Biochemist: The target is a DUF3240 domain-containing protein from Halothiobacillus, possibly just one domain of it, and the binder is a nanobody.

Target sequence: MTPNAVRLDLISPRELEADLTDWLTEHQPEAPLLVTHVNGHNDASRPMTIAEQVAGTLPLIRLSLTTNEETARRLLASLATDYAGSGVRWSMWPVETGRV

Starting nanobody: QVQLQESGGGLVQAGGSLRLSCAASGHTFSIRAMGWFRQAPGKEREFVGAILRGSGFTSYADSVKDRFTISRDNAKNTVYLEMNNLKPEDTAVYYCAARPESRPGPSRLERYDYWGQGTQVTVSS

Here is the predicted structure of the unmutated complex.
Amino acid sequence: MTPNAVRLDLISPRELEADLTDWLTEHQPEAPLLVTHVNGHNDASRPMTIAEQVAGTLPLIRLSLTTNEETARRLLASLATDYAGSGVRWSMWPVETGRV
Amino acid sequence: QVQLQESGGGLVQAGGSLRLSCAASGHTFSIRAMGWFRQAPGKEREFVGAILRGSGFTSYADSVKDRFTISRDNAKNTVYLEMNNLKPEDTAVYYCAARPESRPGPSRLERYDYWGQGTQVTVSS
């Protein structure tokens, strides 16, 4: 049963992967977490190195989990405190989810 | 046990620069991050910025972005806060803090177990 299921995505500088993954595990130890490495265009999460300026992209990660909206909102409130100033962004949207 | 010692505080004119140092000693390999916090008279201690030991990733409070830079010297177990274009509202006691390996989340002061004594920074107009 997954009433009010949402997909929550966190977009983070790649350097934060281990810290943020540990943080999510601390807050949601039973939730599957997907980590995707991506390159960001037009991203201002942190200052770019010279190599990144030449490439035009920032190395980022996307951390994804599915949960309910209430839990997602609690996570986001904690994130805002624990990662203030880090450049971590979030989005969420409603989803239908299941397992085969 | 980890001990932290700040230095470099003082009086500076608005628009000036100052560099703070924080030397760490003791069981420093147990530290995940070093951070800088500040407390102005009558106000709560607030996050200024932090640096992760492993990756070197830095994060900053919005109020100091583009003016303050954190760097490190791993050989000396020392982190620095380079403060440029200082303003009177930057006047505060500045604290160095260290966060142990078990505590993710670099911006929250409750995650930091070890604290220095503080160093006064005063910015005059």

Where is the site?

Structural biologist: Numbering each chain sequentially, it spans the target's helical residues Glu15, Leu16, Asp19, Asp22, Trp23, Glu26, His27, Thr81 and Asp82, strand residue Pro13, and loop residues Arg46 and Tyr83 to Ser86. Every structure and outcome here is computed, and none is measured.

Biochemist: The starting nanobody is our incumbent, the best so far. What about changing its CDR3 proline 106, which rests on the target's Tyr83, to glycine?

Structural biologist: Predicted binding is far weaker, and no reliable complex emerges. Glycine has no side chain to lay against Tyr83 and probably loosens the loop.

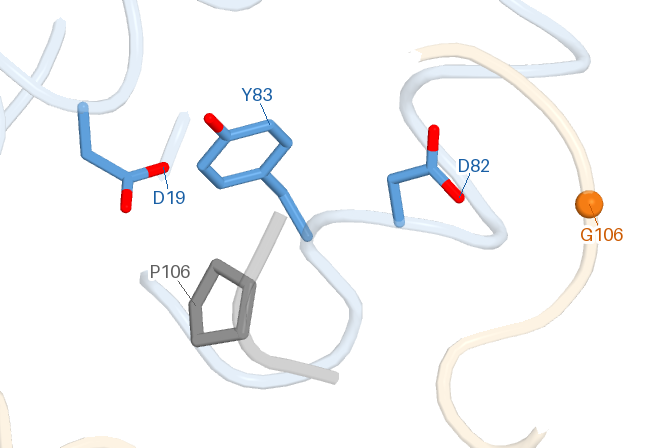
Proline 106 to glycine, overlaid on the earlier pose near Asp19, Asp82 and Tyr83, with the old side chain gray, the new residue orange and the target blue. In every panel, a dashed line is a polar contact in that particular model; the discussion ignores those that don't recur across predictions.

Biochemist: And CDR3 serine 107 to alanine? Serine touches the target's Tyr83 and Ala84 and hydrogen-bonds to the Asp82 and Ala84 backbones.

Structural biologist: Predicted affinity is about the same, so serine stays. Alanine keeps the backbone bond to Asp82 and touches Ala84, suggesting the hydroxyl is dispensable.

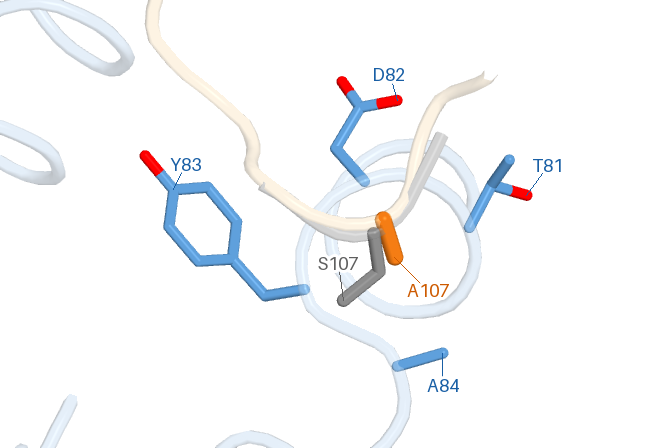
Serine 107 to alanine, beside the target's Asp82, Tyr83 and Ala84.

Biochemist: CDR3 arginine 108 lies against the target's Thr81 and forms a salt bridge with Asp82. Suppose it becomes leucine?

Structural biologist: Predicted affinity is much lower, and the nanobody's placement becomes uncertain. Leucine probably leaves the Asp82 carboxylate short of a polar partner.

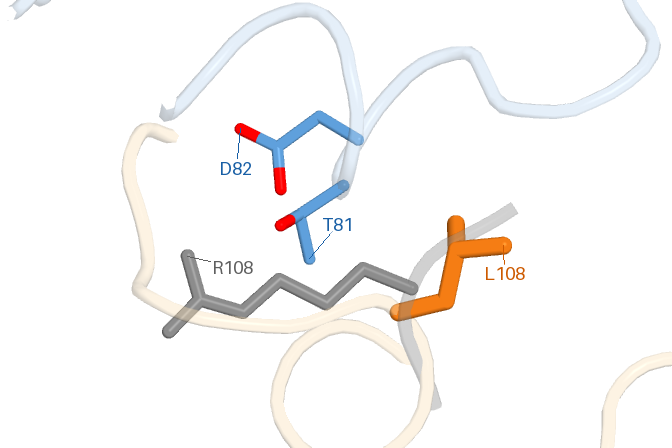
Arginine 108 to leucine, overlaid on the earlier pose beside the target's Thr81 and Asp82.

Biochemist: In CDR2, what about serine 59, touching the target's Ser86, to phenylalanine?

Structural biologist: Predicted binding is stronger, making this variant the incumbent. The ring covers the target's Gly85 and Ser86, while the nanobody's Phe57 leaves Ser86. A flat ring likely suits the exposed backbone around a glycine.

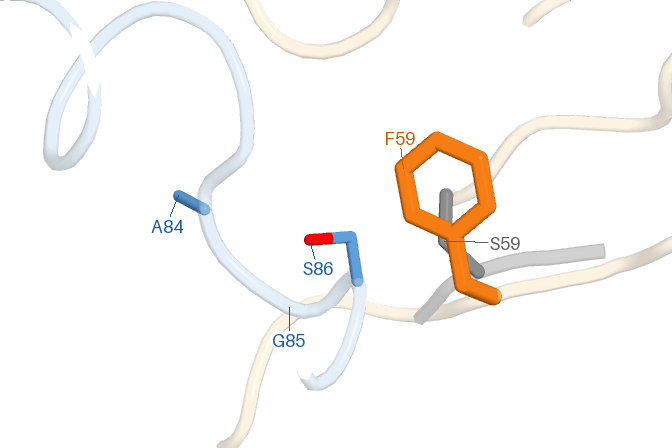
Serine 59 to phenylalanine, beside the target's Ala84, Gly85 and Ser86.

Biochemist: Take CDR1 arginine 32 to leucine with CDR3 glycine 105 to isoleucine. Arginine pairs with the target's Asp22, and glycine's backbone bonds to Asp19 and Tyr83.

Structural biologist: Predicted binding is much weaker, without a dependable pose. Losing the charge or crowding a close backbone approach could each be responsible.

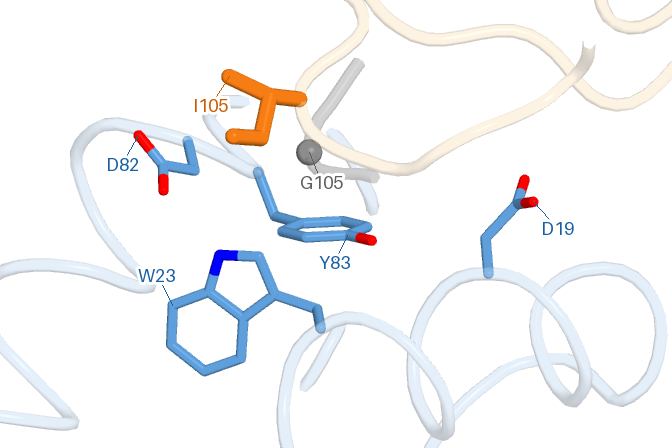
Glycine 105 to isoleucine, near the target's Asp19, Trp23, Asp82 and Tyr83.

Biochemist: What about arginine 108, still against the target's Thr81 and Asp82, to asparagine?

Structural biologist: This gives higher predicted affinity and becomes the incumbent. Asparagine touches both residues and hydrogen-bonds to Asp82. Considering leucine too, the position seems to need a hydrogen-bond donor, though not a charge.

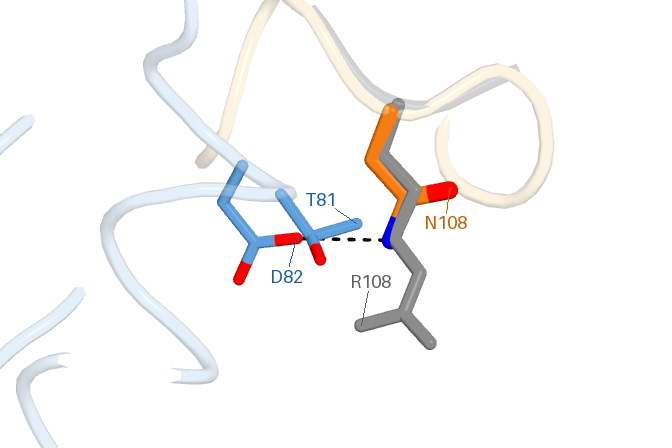
Arginine 108 to asparagine, beside the target's Thr81 and Asp82.

Biochemist: And CDR3 proline 104 to threonine with proline 106 to alanine? The former touches the target's Asp19, Asp22 and Trp23, the latter Tyr83.

Structural biologist: Predicted binding is essentially unchanged, so neither is kept. Thr104 leaves Asp19 but hydrogen-bonds to the target's Glu26, and Ala106 holds Tyr83 while adding a backbone bond to Asp82. The nanobody's Gly105 loses Asp19 and its Arg111 loses Glu26, so gains and losses may cancel.

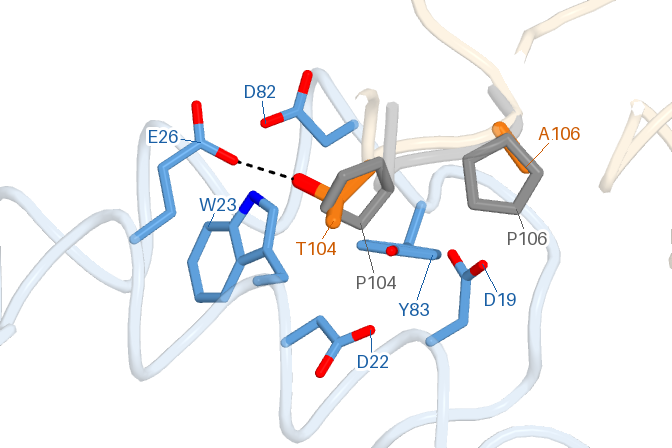
Proline 104 to threonine and proline 106 to alanine, near the target's Asp22, Trp23, Glu26 and Tyr83.

Biochemist: Now pair proline 106 to alanine with CDR2 leucine 52 to isoleucine. Proline rests on the target's Tyr83, and leucine only grazes Glu15 and Leu16.

Structural biologist: The predicted affinity is lower. Ile52 reaches the target's Leu16, and Ala106 again bonds to Asp82 but now loses Tyr83. That loss may matter, though the edits cannot be separated.

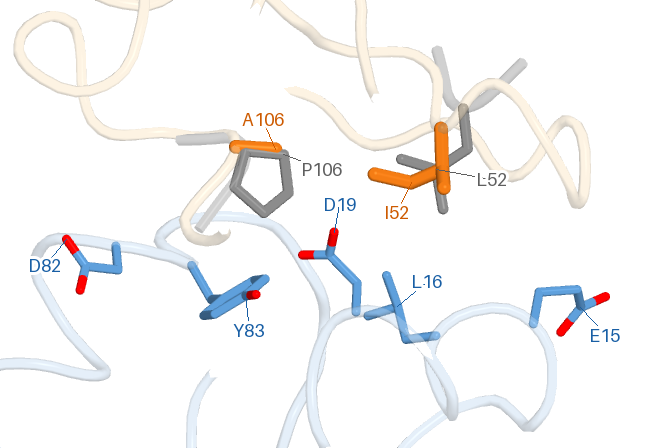
Proline 106 to alanine and leucine 52 to isoleucine, near the target's Leu16, Asp82 and Tyr83.

Biochemist: What of CDR2 phenylalanine 57 to tyrosine with serine 107 to phenylalanine? Phe57 contacts the target's Pro13, Glu15, Leu16 and Arg46, and Ser107 sits along Asp82 to Ala84.

Structural biologist: Binding is predicted to be far weaker. Tyr57 loses the target's Leu16, while Phe107 gives up Ala84 and extends to Gly85 and Ser86. Its ring may be too bulky, but tyrosine could contribute.

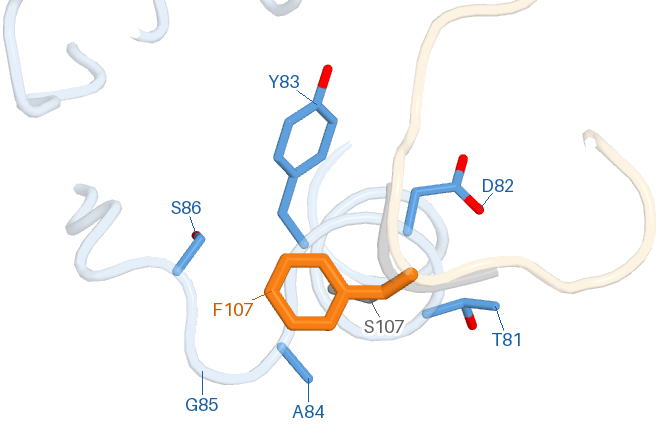
Serine 107 to phenylalanine, beside the target's Asp82 to Ser86.

Biochemist: And serine 107, with its bonds to the target's Asp82 and Ala84 backbones, to proline alone?

Structural biologist: Predicted affinity is far lower, and no convincing arrangement forms. Proline lacks the amide hydrogen that alanine retains, so it probably disrupts backbone pairing with Asp82.

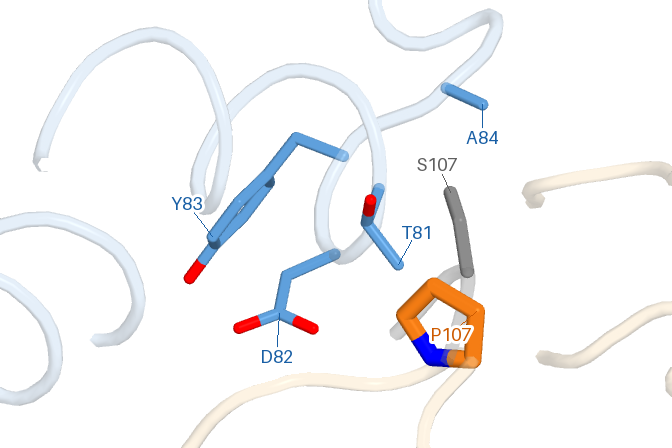
Serine 107 to proline, beside the target's Thr81 to Ala84.

Biochemist: Consider proline 104 to phenylalanine with serine 107 to arginine. Proline lies on the target's Asp19, Asp22 and Trp23, and serine along Asp82 to Ala84.

Structural biologist: The pair makes predicted binding much weaker. Phe104 touches only the target's Glu26, and Arg107 keeps Ala84 but loses the backbone bond to Asp82. Either large side chain could be displacing CDR3.

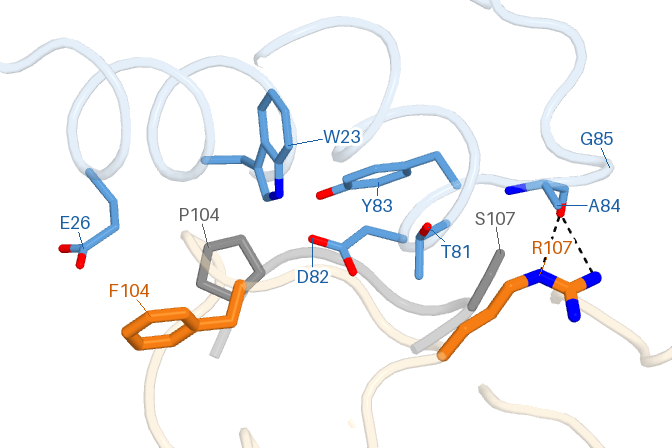
Serine 107 to arginine and proline 104 to phenylalanine, near the target's Trp23, Glu26, Asp82 and Ala84.

Biochemist: What about arginine 32 to lysine with CDR3 arginine 111 to glutamate? The former pairs with the target's Asp22, the latter with Glu26 and Asp82.

Structural biologist: Much lower affinity is predicted. Neither replacement holds a lasting contact. Glutamate is probably repelled by this acidic surface, and lysine may not match arginine's reach.

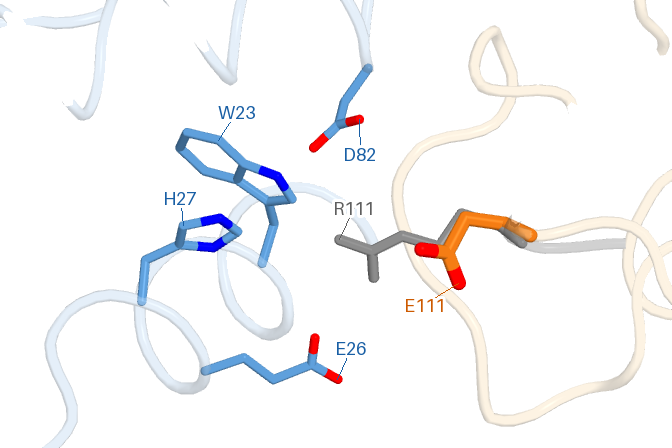
Arginine 111 to glutamate, near the target's Trp23, Glu26, His27 and Asp82.

Biochemist: And CDR3 arginine 99 to leucine with proline 104 to threonine? Arginine forms a salt bridge with the target's Asp19, and proline touches Asp19, Asp22 and Trp23.

Structural biologist: Predicted binding is stronger, and both edits join the incumbent. Leu99 makes no persistent target contact, Thr104 touches Asp22 and Trp23 and bonds to Glu26, and the nanobody's Leu52 settles against Asp19. Threonine made the same contacts earlier without a net gain, so contacts alone don't explain this, and neither edit gets sole credit.

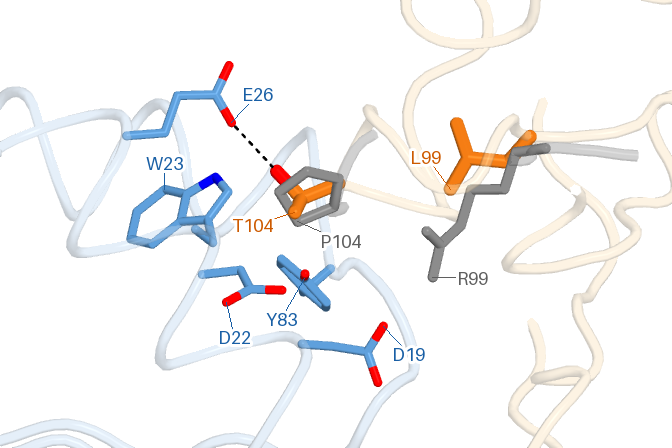
Proline 104 to threonine and arginine 99 to leucine, near the target's Asp19, Asp22, Trp23 and Glu26.

Biochemist: Suppose serine 107 goes to phenylalanine and arginine 111 to lysine. Serine bonds to the target's Asp82 and Ala84 backbones, and arginine now pairs only with Asp82.

Structural biologist: Affinity is predicted to be much lower. Lys111 keeps the salt bridge, but Phe107 loses those hydrogen bonds and lies on the target's Leu16, Tyr83, Gly85 and Ser86. The nanobody's Phe57 loses Pro13 and Leu16. Bulk at 107 is again the suspect, though not isolated.

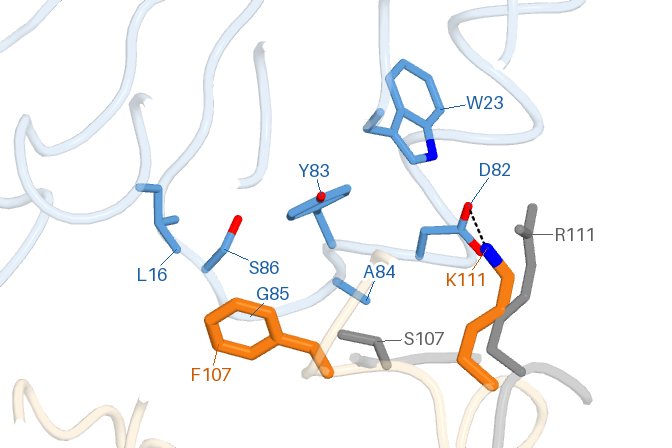
Serine 107 to phenylalanine and arginine 111 to lysine, near the target's Leu16, Asp82, Tyr83 and Ser86.

Biochemist: How about leucine 52 to tyrosine with glycine 105 to arginine? Leucine touches the target's Asp19, and glycine's backbone bonds to Tyr83.

Structural biologist: Predicted binding is weaker. Tyr52 hydrogen-bonds to the target's Asp19, while Arg105 lies on Trp23 and pairs with Asp82. However, the nanobody's Arg32 loses Asp19, Thr104 loses Glu26 and Asn108 loses Thr81. The newcomers may be displacing useful contacts.

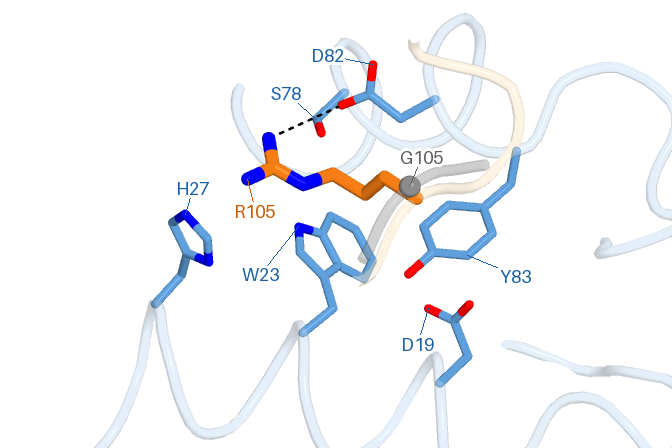
Glycine 105 to arginine, near the target's Asp19, Trp23, Asp82 and Tyr83.

Biochemist: And leucine 52 to asparagine with serine 107 to threonine? Leucine is against the target's Asp19, and serine along Asp82 to Ala84.

Structural biologist: Predicted affinity hardly moves, so the incumbent stands. Asn52 hydrogen-bonds to the target's Asp19, and Thr107 keeps serine's contacts while adding bonds to the Thr81 and Tyr83 backbones. Threonine seems small enough to fit, but the extra bonds bring no evident benefit.

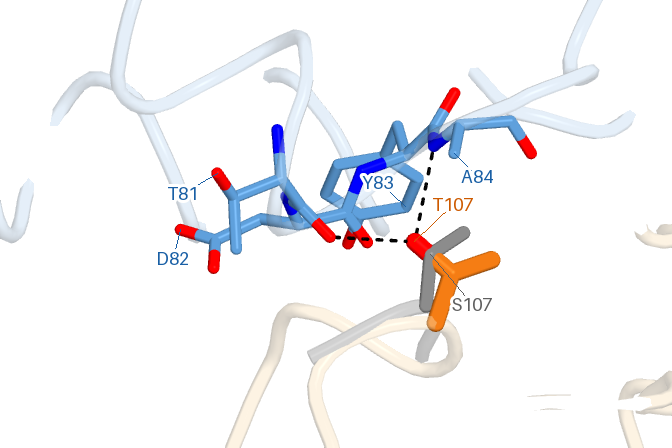
Serine 107 to threonine, beside the target's Thr81 to Ala84.

Biochemist: Which design is best overall?

Structural biologist: The one combining serine 59 to phenylalanine, arginine 99 to leucine, proline 104 to threonine and arginine 108 to asparagine. Its predicted binding is far stronger than the starting nanobody's, with a confidently modelled interface.

Final nanobody: QVQLQESGGGLVQAGGSLRLSCAASGHTFSIRAMGWFRQAPGKEREFVGAILRGSGFTFYADSVKDRFTISRDNAKNTVYLEMNNLKPEDTAVYYCAALPESRTGPSNLERYDYWGQGTQVTVSS

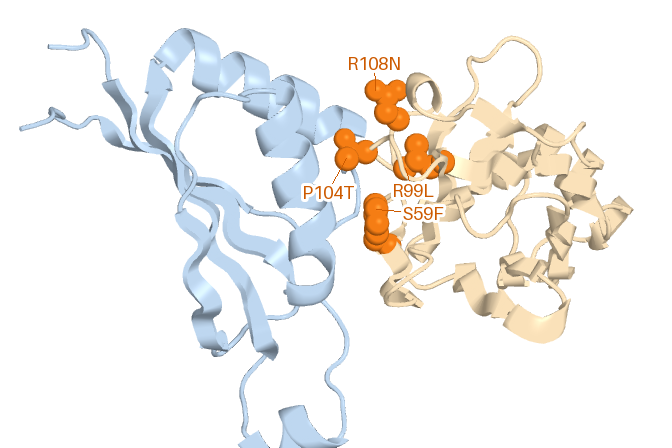
The final complex, with the target pale blue, the nanobody pale orange and the changed side chains as orange spheres.

Biochemist: So what does this target want from a binder?

Structural biologist: The predictions favor CDR3 lying closely along the target's Thr81 to Ala84. That means glycine at nanobody position 105, proline at 106, a small residue with a free backbone amide at 107, and a compact donor such as asparagine at 108.

In CDR2, they favor phenylalanine at 59 over the target's Gly85 and Ser86, with Phe57 retained against Pro13, Glu15, Leu16 and Arg46. The best design meets the target's acidic residues with Arg32 at Asp19 and Asp22, Arg111 at Asp82, and Thr104 at Glu26, the last favored only alongside Leu99.

They argue against glycine at 106, proline at 107 and leucine at 108. Less certainly, because those edits came in pairs, they disfavor bulk at 104, 105 or 107, replacing Arg32, and a negative charge at 111.